The target was a RING-type domain-containing protein from Tylenchina, possibly just one domain of it.

Target sequence: MPEYVDEHNTTEDPHDFLLIARLLLESGVHEHFGLTFEELFPNQPVGASPKVILELEKVQAKNAPPKDQCPICLGLFEDELEAILLKLPCKHLFHKKCIIPWLEKAATCPYCRSDLPTDDELYEEFKRQQSRAQQRNADLEELHNSMYS

Starting nanobody, numbered sequentially along the chain: QVQLVESGGGLVQAGDSLRLSCAASGRTDNIYGMGWFRQALGKEREFVAVIGGNGGGAYYTDSVKGRFTISRDNAKNTVYLQMNSLKPEDTAVYYCARAVAGGRGEISTPGNYDYWGQGTQVTVSS

The predicted pose of the binder on its target:
């Protein structure tokens, strides 16, 4: 018996939740109905990895392009020249004070929705499945177009 | 999960004022922008105003500038739209919405809002 840990003691065990959640993802119900992660797991907010957040590129507002604004607060960067901005991997800029609270609760760029790495195994598996589904749909659309165009 | 409930609509005469309220419940806070849209009969939903997240500023469509004021009370999770000098063309169902992003300059696009209220009717008679 390679699995000797007694997981049936509680249904609230984090490992039992992860196993059940992975089985739900493997069922494909979320892909069939087009469900988002939040719709499938409404009590599991997932932020970006704290290490990734700490390593984001810092930019001073005085070095930002003129007339650029923070997409969260909508304020111009030039109005606070000493403010610290964070640049996400997608290259979008935000006031540090605005983007940190966002990334603690969501692992996406507020501007373009690009993903940031998380430390959440379930969220990462959902994103892998979503990426595979999008590729399958693109392949089917390409095949359909080649047959009828 | 977030629920948005509008109130304060009604029938008024041109030149009157109304104040709309949008009460938010569930997992929301001041980091999200909150906006108002309106939809007149037979027309597409159009942007009215937005207030940025995290103490951000207010922005308006041109036809309401100087007449409408958006504000928020973060302690009550409520956003307000003060509508002064109402005109018959302001007649519409007004929807509150939570912004998913400040947009790429696209604050007027409904697709940048992830939660919507049920709407409250505003009718302005001449």
């Amino acid at each position: 018996m390679p699995e000797y840990v007694d997981e049936h003691n509680t249904t609230e065990d984090p490992h039992d939740f992860l196993l059940i959640a992975r089985l739900l993802l493997e069922s494909g119900v979320h892909e069939h109905f087009g469900l988002t992660f939040e719709e499938l797991f409404p009590n599991q907010p997932v932020g970006a990895s704290p290490k990734v957040i700490l390593e984001l590129e810092k930019v001073q507002a005085k070095n930002a392009p003129p007339k650029d604004q923070c997409p969260i607060c909508l304020g111009l960067f030039e109005d606070e020249l000493e403010a610290i901005l964070l640049k996400l991997p997608c290259k979008h800029l935000f006031h540090k004070k605005c983007i940190i609270p966002w990334l603690e609760k969501a692992a996406t760029c507020p501007y373009c929705r690009s993903d940031l790495p998380t430390d959440d195994e379930l969220y990462e598996e959902f994103k892998r499945q979503q990426s595979r589904a999008q590729q399958r749909n693109a392949d089917l659309e390409e095949l359909h177009n080649s047959m009828y165009s | 999960q977030v629920q948005l409930v509008e109130s304060g609509g009604g029938l008024v005469q041109a030149g009157d004022s109304l104040r709309l309220s949008c009460a938010a419940s569930g997992r929301t806070d001041n980091i999200y922008g909150m906006g108002w849209f309106r939809q007149a009969l037979g027309k597409e939903r159009e942007f009215v105003a937005v207030i940025g997240g995290n103490g951000g500023g207010a922005y308006y469509t041109d036809s309401v500038k100087g007449r409408f004021t958006i504000s928020r009370d973060n302690a009550k999770n409520t956003v307000y739209l003060q509508m002064n000098s109402l005109k018959p063309e302001d007649t519409a169902v007004y929807y509150c919405a939570r912004a998913v992003a400040g947009g790429r300059g696209e604050i007027s696009t409904p697709g940048n809002y992830d939660y919507w209220g049920q709407g409250t009717q505003v009718t302005v008679s001449s």

All structures and binding outcomes here were predicted by computer, not measured.

## Design 1: position 102

The first design put serine in place of the binder's Gly102, in CDR3, and was predicted to be the stronger binder. The starting nanobody had no reliable pose, whereas Ser102 lay lightly against target Gln69, Pro71, Leu74 and Tyr111. With such faint contacts, the gain may have come from restraining a flexible loop. This became the incumbent.

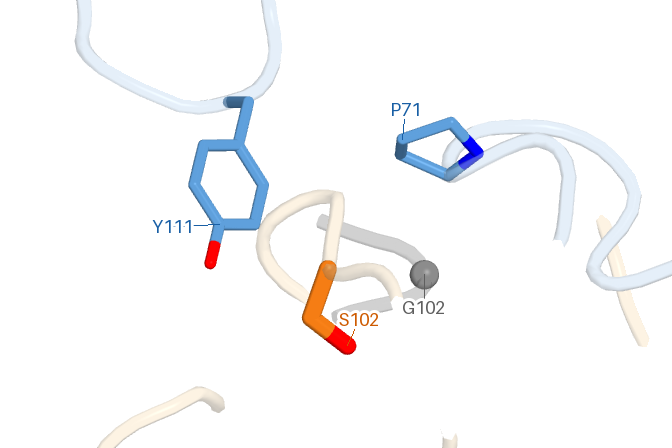
Serine (orange) in place of Gly102 (gray) near target Pro71 and Tyr111 (blue), with the old binder overlaid on the new pose. Each close-up shows one of several predicted models, with close polar atoms joined by dashes; only those that persist from model to model count as bonds in the text.

## Design 2: position 57

With phenylalanine in place of Gly57, in CDR2, the modelled grip was far worse. The glycine had grazed target Cys73, and the mutant had no dependable pose. Perhaps the ring was too bulky for that spot.

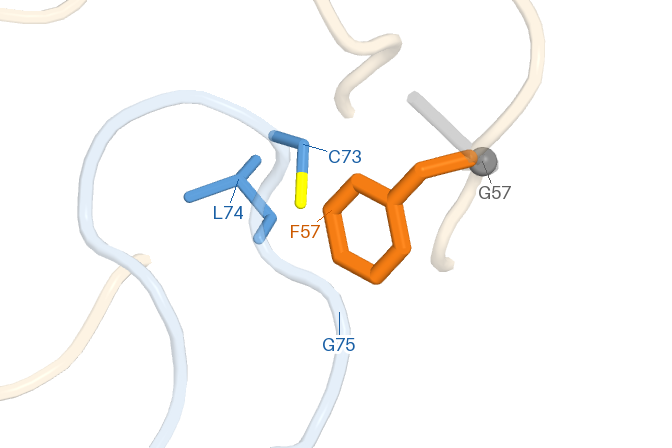
Phenylalanine in place of Gly57, overlaid on the earlier pose near target Cys73, Leu74 and Gly75.

## Design 3: position 31

Valine in place of Ile31, in CDR1, gave weaker computed binding. Both side chains rested on target Trp102, but the binder's Ala101 lost its packing against target Pro110. Removing one carbon may have subtly changed how the loops sat.

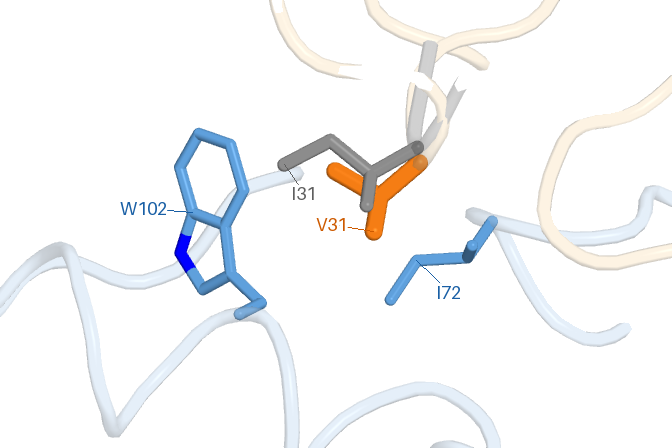
Valine in place of Ile31, with target Ile72 and Trp102.

## Design 4: position 107

Built from the incumbent, the design with leucine in place of Ile107, in CDR3, was the weaker predicted binder. Isoleucine had packed against target Leu74, and leucine left the pose uncertain. The two differ only in branching, so shape probably mattered in this setting.

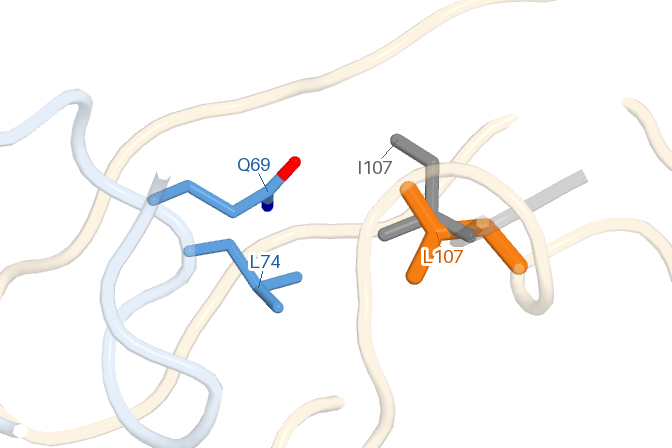
Leucine in place of Ile107, with target Gln69 and Leu74.

## Design 5: position 103

With leucine in place of Gly103, in CDR3, the nanobody was predicted to hold the target less well. Glycine had brushed target Gln69 and Tyr111, but the mutant could not be placed reliably. The loop may have needed glycine's small size or backbone freedom.

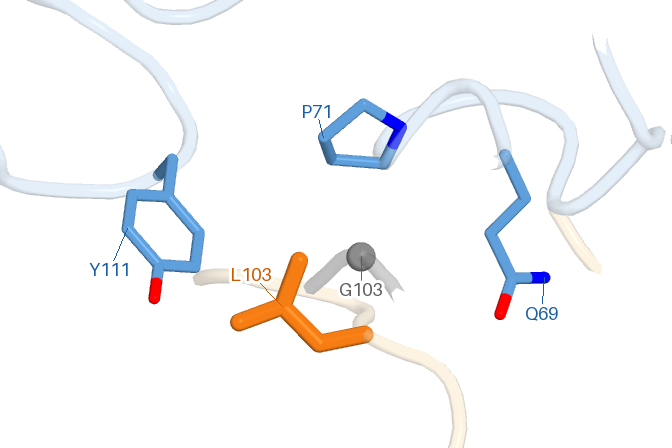
Leucine in place of Gly103, with target Gln69, Pro71 and Tyr111.

## Design 6: position 100

Computed binding weakened with arginine in place of Val100, in CDR3. Valine had lightly touched target Pro110 and Arg113, and the mutant had no convincing pose. Repulsion between the two arginines was one plausible cause.

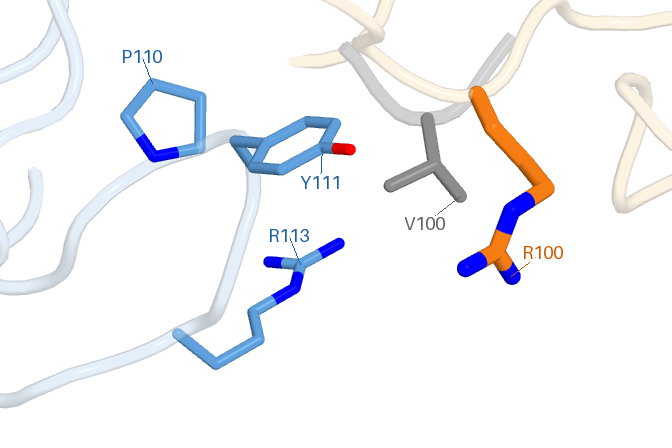
Arginine in place of Val100, with target Pro110, Tyr111 and Arg113.

## Design 7: position 32

Tryptophan in place of Tyr32, in CDR1, made a weaker binder in the prediction. Tyrosine had packed against target Trp102, while the larger ring left the pose unresolved, possibly through crowding.

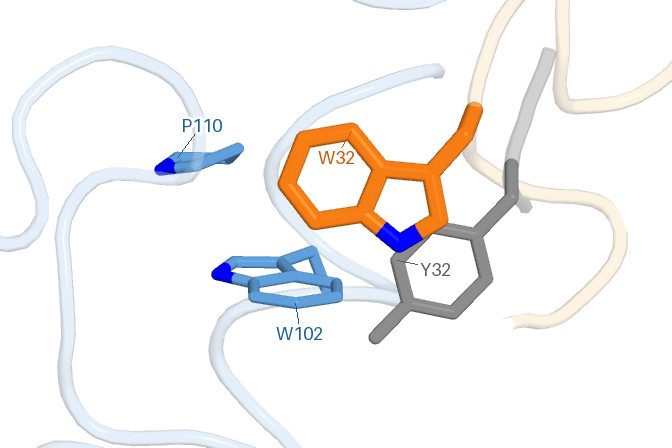
Tryptophan in place of Tyr32, with target Trp102 and Pro110.

## Design 8: position 32 again

With isoleucine in place of Tyr32, the modelled grip was also worse. Tyrosine's packing on target Trp102 again gave way to an uncertain pose. Together, the two mutations suggested a preference for a flat ring of about tyrosine's size.

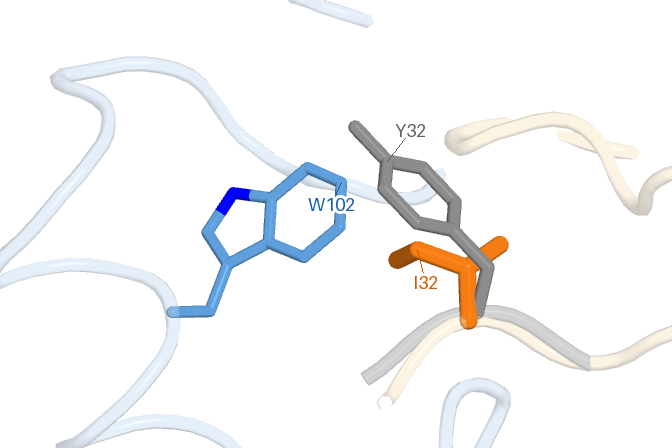
Isoleucine in place of Tyr32, overlaid on the earlier pose near target Trp102.

## Design 9: position 56

Serine in place of Gly56, in CDR2, gave much weaker computed binding. Glycine had only skimmed target Cys73, yet the mutant had no trustworthy pose. So slight a contact hardly explained the loss, and the turn may have required a backbone conformation that favors glycine.

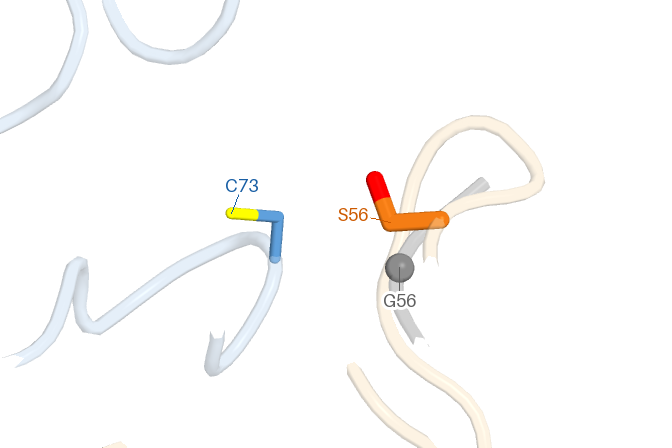
Serine in place of Gly56, with target Cys73.

## Design 10: position 105

The design with glutamine in place of the binder's Gly105, in CDR3, was predicted to be neither stronger nor weaker. A glancing contact with target Gln69 disappeared and nothing steady replaced it, suggesting that the position contributed little. Design 1 remained the incumbent.

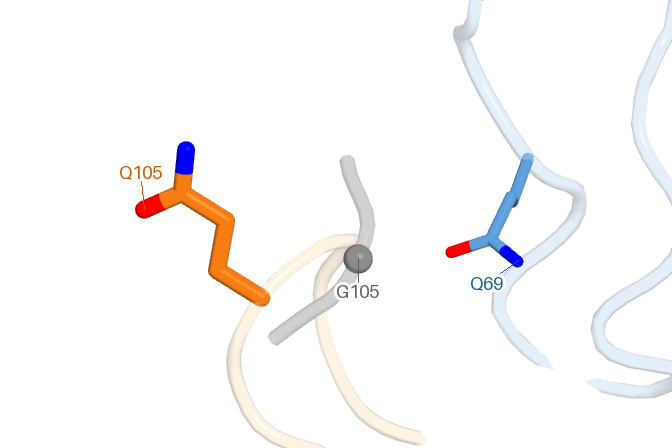
Glutamine in place of Gly105, with target Gln69.

## Design 11: positions 57 and 101

With asparagine in place of Gly57 and phenylalanine in place of Ala101, in CDR3, the modelled grip improved. Where glycine had grazed target Cys73, Asn57 hydrogen-bonded to that residue's backbone through both its own backbone and its side chain. Phe101 kept alanine's packing on target Pro71 and Pro110 and added Ile72.

The pose shifted, bringing the binder's Ile31 onto target Ile72 and taking its Tyr32 off target Trp102. An amide suits exposed backbone and a ring suits a nonpolar patch, but neither mutation was tested alone, so the credit could not be divided. Both passed into the new incumbent.

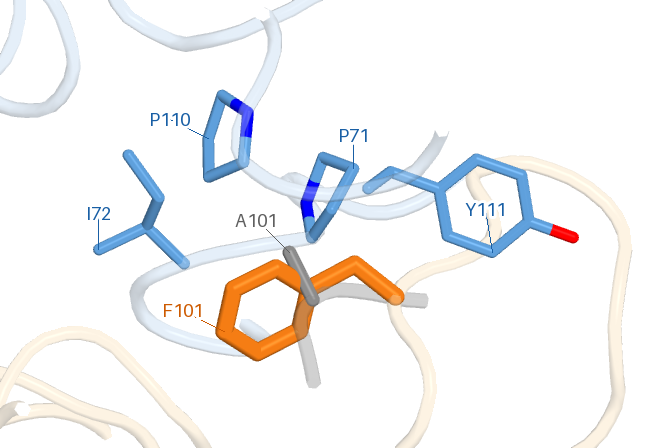
Phenylalanine in place of Ala101, with target Pro71, Ile72, Pro110 and Tyr111.

## Design 12: position 104

Computed binding tightened with serine in place of Arg104, in CDR3. Both residues made only marginal contact with target Asp68, so the contacts did not explain the gain. Serine was carried forward.

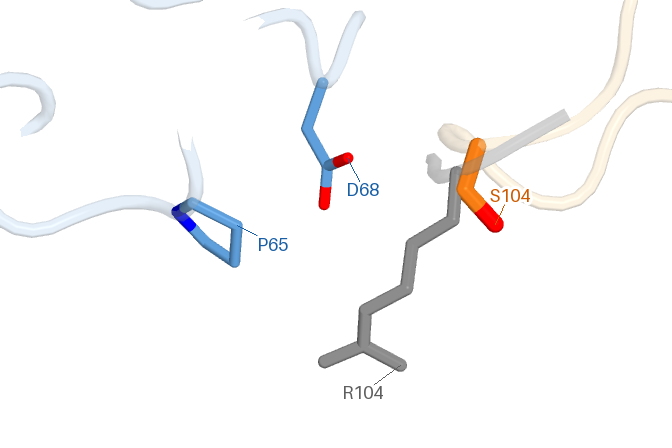
Serine in place of Arg104, with target Pro65 and Asp68.

## Design 13: positions 31 and 52

Combining valine in place of Ile31 with serine in place of Gly52, in CDR2, produced a far weaker predicted binder. Ile31 had packed against target Ile72, Trp102 and Pro110, and Gly52 had lain close to target Ile72, Cys73 and Leu74. No reliable pose survived. Valine had already hurt in an earlier background, but serine's share here was unknown.

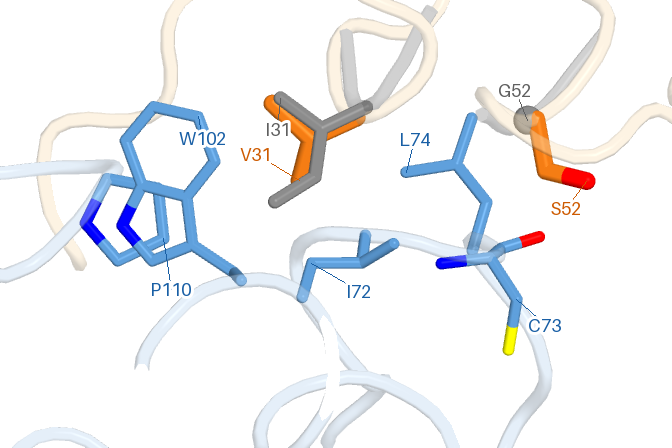
Valine in place of Ile31 and serine in place of Gly52, overlaid on the earlier pose near target Ile72, Cys73, Leu74, Trp102 and Pro110.

## Design 14: position 107 again

With leucine in place of Ile107, the nanobody was now predicted to grip better. Isoleucine had been merely brushing target Gln69, whereas leucine packed on target Leu74 in a shifted pose. The binder's Asn57 also gained packing on Leu74, its Phe101 gained packing on target Pro71, and its Tyr59 formed a hydrogen bond to Gln69. In exchange, binder Asp29, Ile31 and Val100 came off target Trp102, Pro110 and Tyr111, respectively.

The same mutation had hurt in design 4, so its value apparently depended on the intervening changes. This became the incumbent.

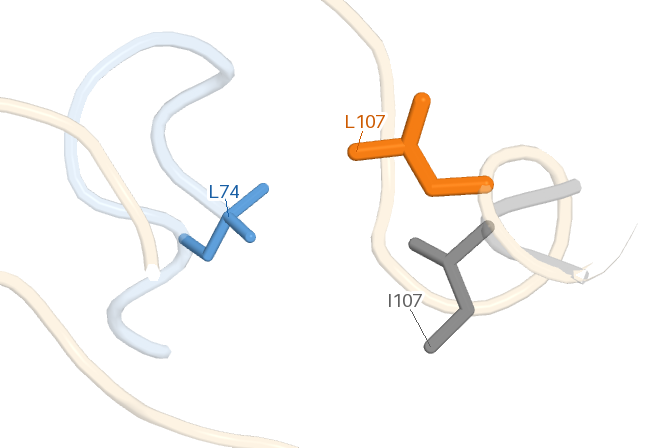
Leucine in place of Ile107 near target Leu74, with the old binder overlaid on the new pose.

## Design 15: position 104 again

Restoring arginine in place of Ser104 weakened computed binding. Serine had by then been hydrogen-bonding to target Gln69 through both backbone and side chain. Arginine kept the backbone bond but replaced the other with packing. The binder also lost Tyr59's bond to Gln69 and Phe101's contact with target Pro71. A short polar side chain seemed the better fit.

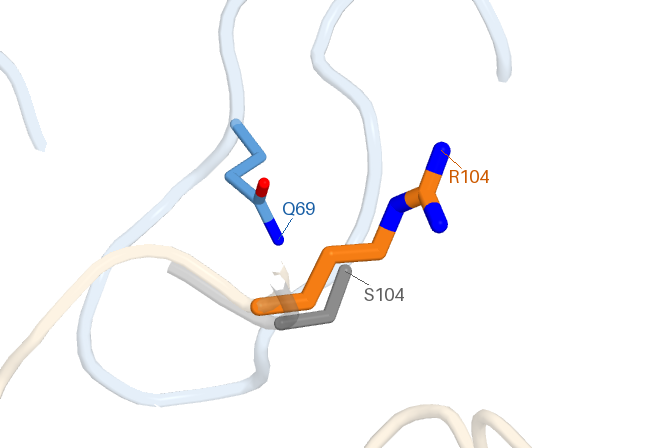
Arginine in place of Ser104, with target Gln69.

## Design 16: position 32 revisited

The design with phenylalanine in place of Tyr32 was predicted to bind about as well as the incumbent. A faint contact with target Trp102 became one with Pro110. Elsewhere, the contacts that binder Asp29, Ile31 and Val100 had lost in design 14 returned, and those gained by Asn57, Tyr59 and Phe101 disappeared. The hydroxyl appeared dispensable and the two contact patterns comparable. Tyrosine stayed.

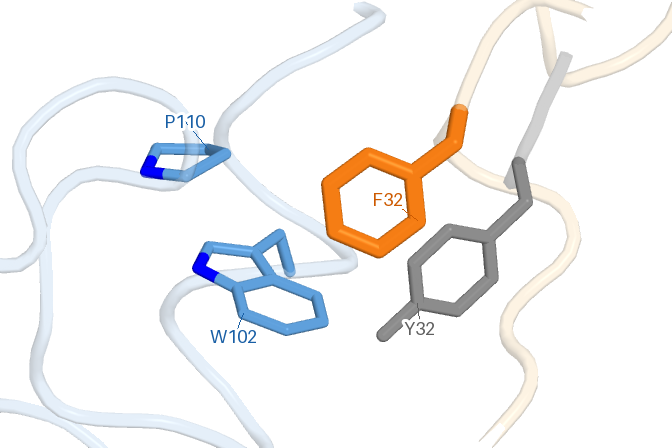
Phenylalanine in place of Tyr32, with target Trp102 and Pro110.

## Design 17: position 27

With lysine in place of Arg27, in CDR1, the modelled grip was about the same. Arginine's salt bridge to target Glu38 gave way to a light touch on target Pro42, suggesting that the bridge added little. Arginine stayed.

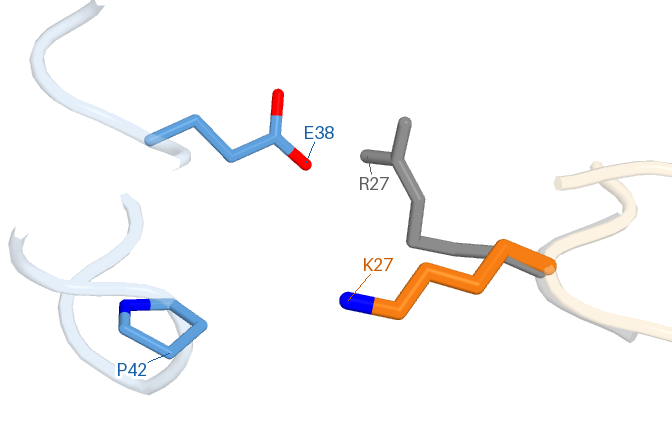
Lysine in place of Arg27, with target Glu38 and Pro42.

## What the target wanted

Design 14 was the best overall, carrying Asn57, Phe101, Ser102, Ser104 and Leu107. It was predicted to bind far better than the starting nanobody, with a confidently modelled interface.

Final sequence: QVQLVESGGGLVQAGDSLRLSCAASGRTDNIYGMGWFRQALGKEREFVAVIGGNGGNAYYTDSVKGRFTISRDNAKNTVYLQMNSLKPEDTAVYYCARAVFSGSGELSTPGNYDYWGQGTQVTVSS

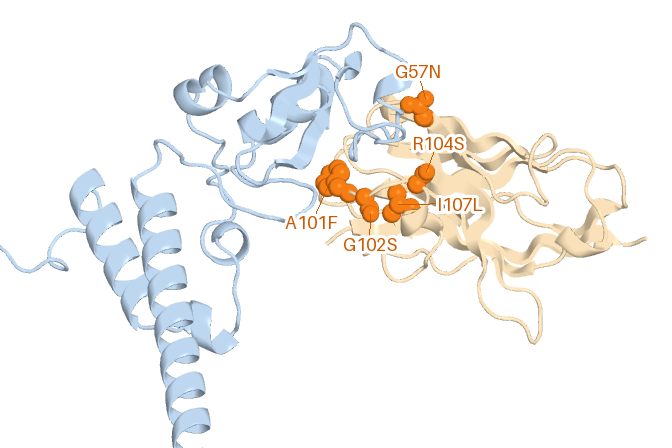
The final complex, with the target pale blue, the binder pale orange and the changed side chains as orange spheres.

The predictions favored nonpolar cover over two target patches. On the first, the binder's aromatic Phe101 spanned target Pro71, Ile72, Trp102 and Pro110, helped by Ile31. On the second, binder Val50, Asn57, Tyr59 and Leu107 gathered around target Leu74, although leucine at 107 helped only in the later background.

Polar contacts complemented this packing. Binder Gly53, Asn57 and Tyr59 hydrogen-bonded to the backbone of target Ile72, Cys73 and Leu74, respectively. The hydroxyl-bearing Ser104 and Tyr59 engaged target Gln69, and binder Glu106 bonded to target Tyr111. Binder Asp29 and Arg27 formed salt bridges with target Lys105 and Glu38, though the latter looked optional.

On the binder, the predictions also favored serine over glycine at 102, glycine at 56 and 103, and a tyrosine-sized ring at 32. They argued against phenylalanine at 57, arginine at 100 or 104, and shortening Ile31 to valine.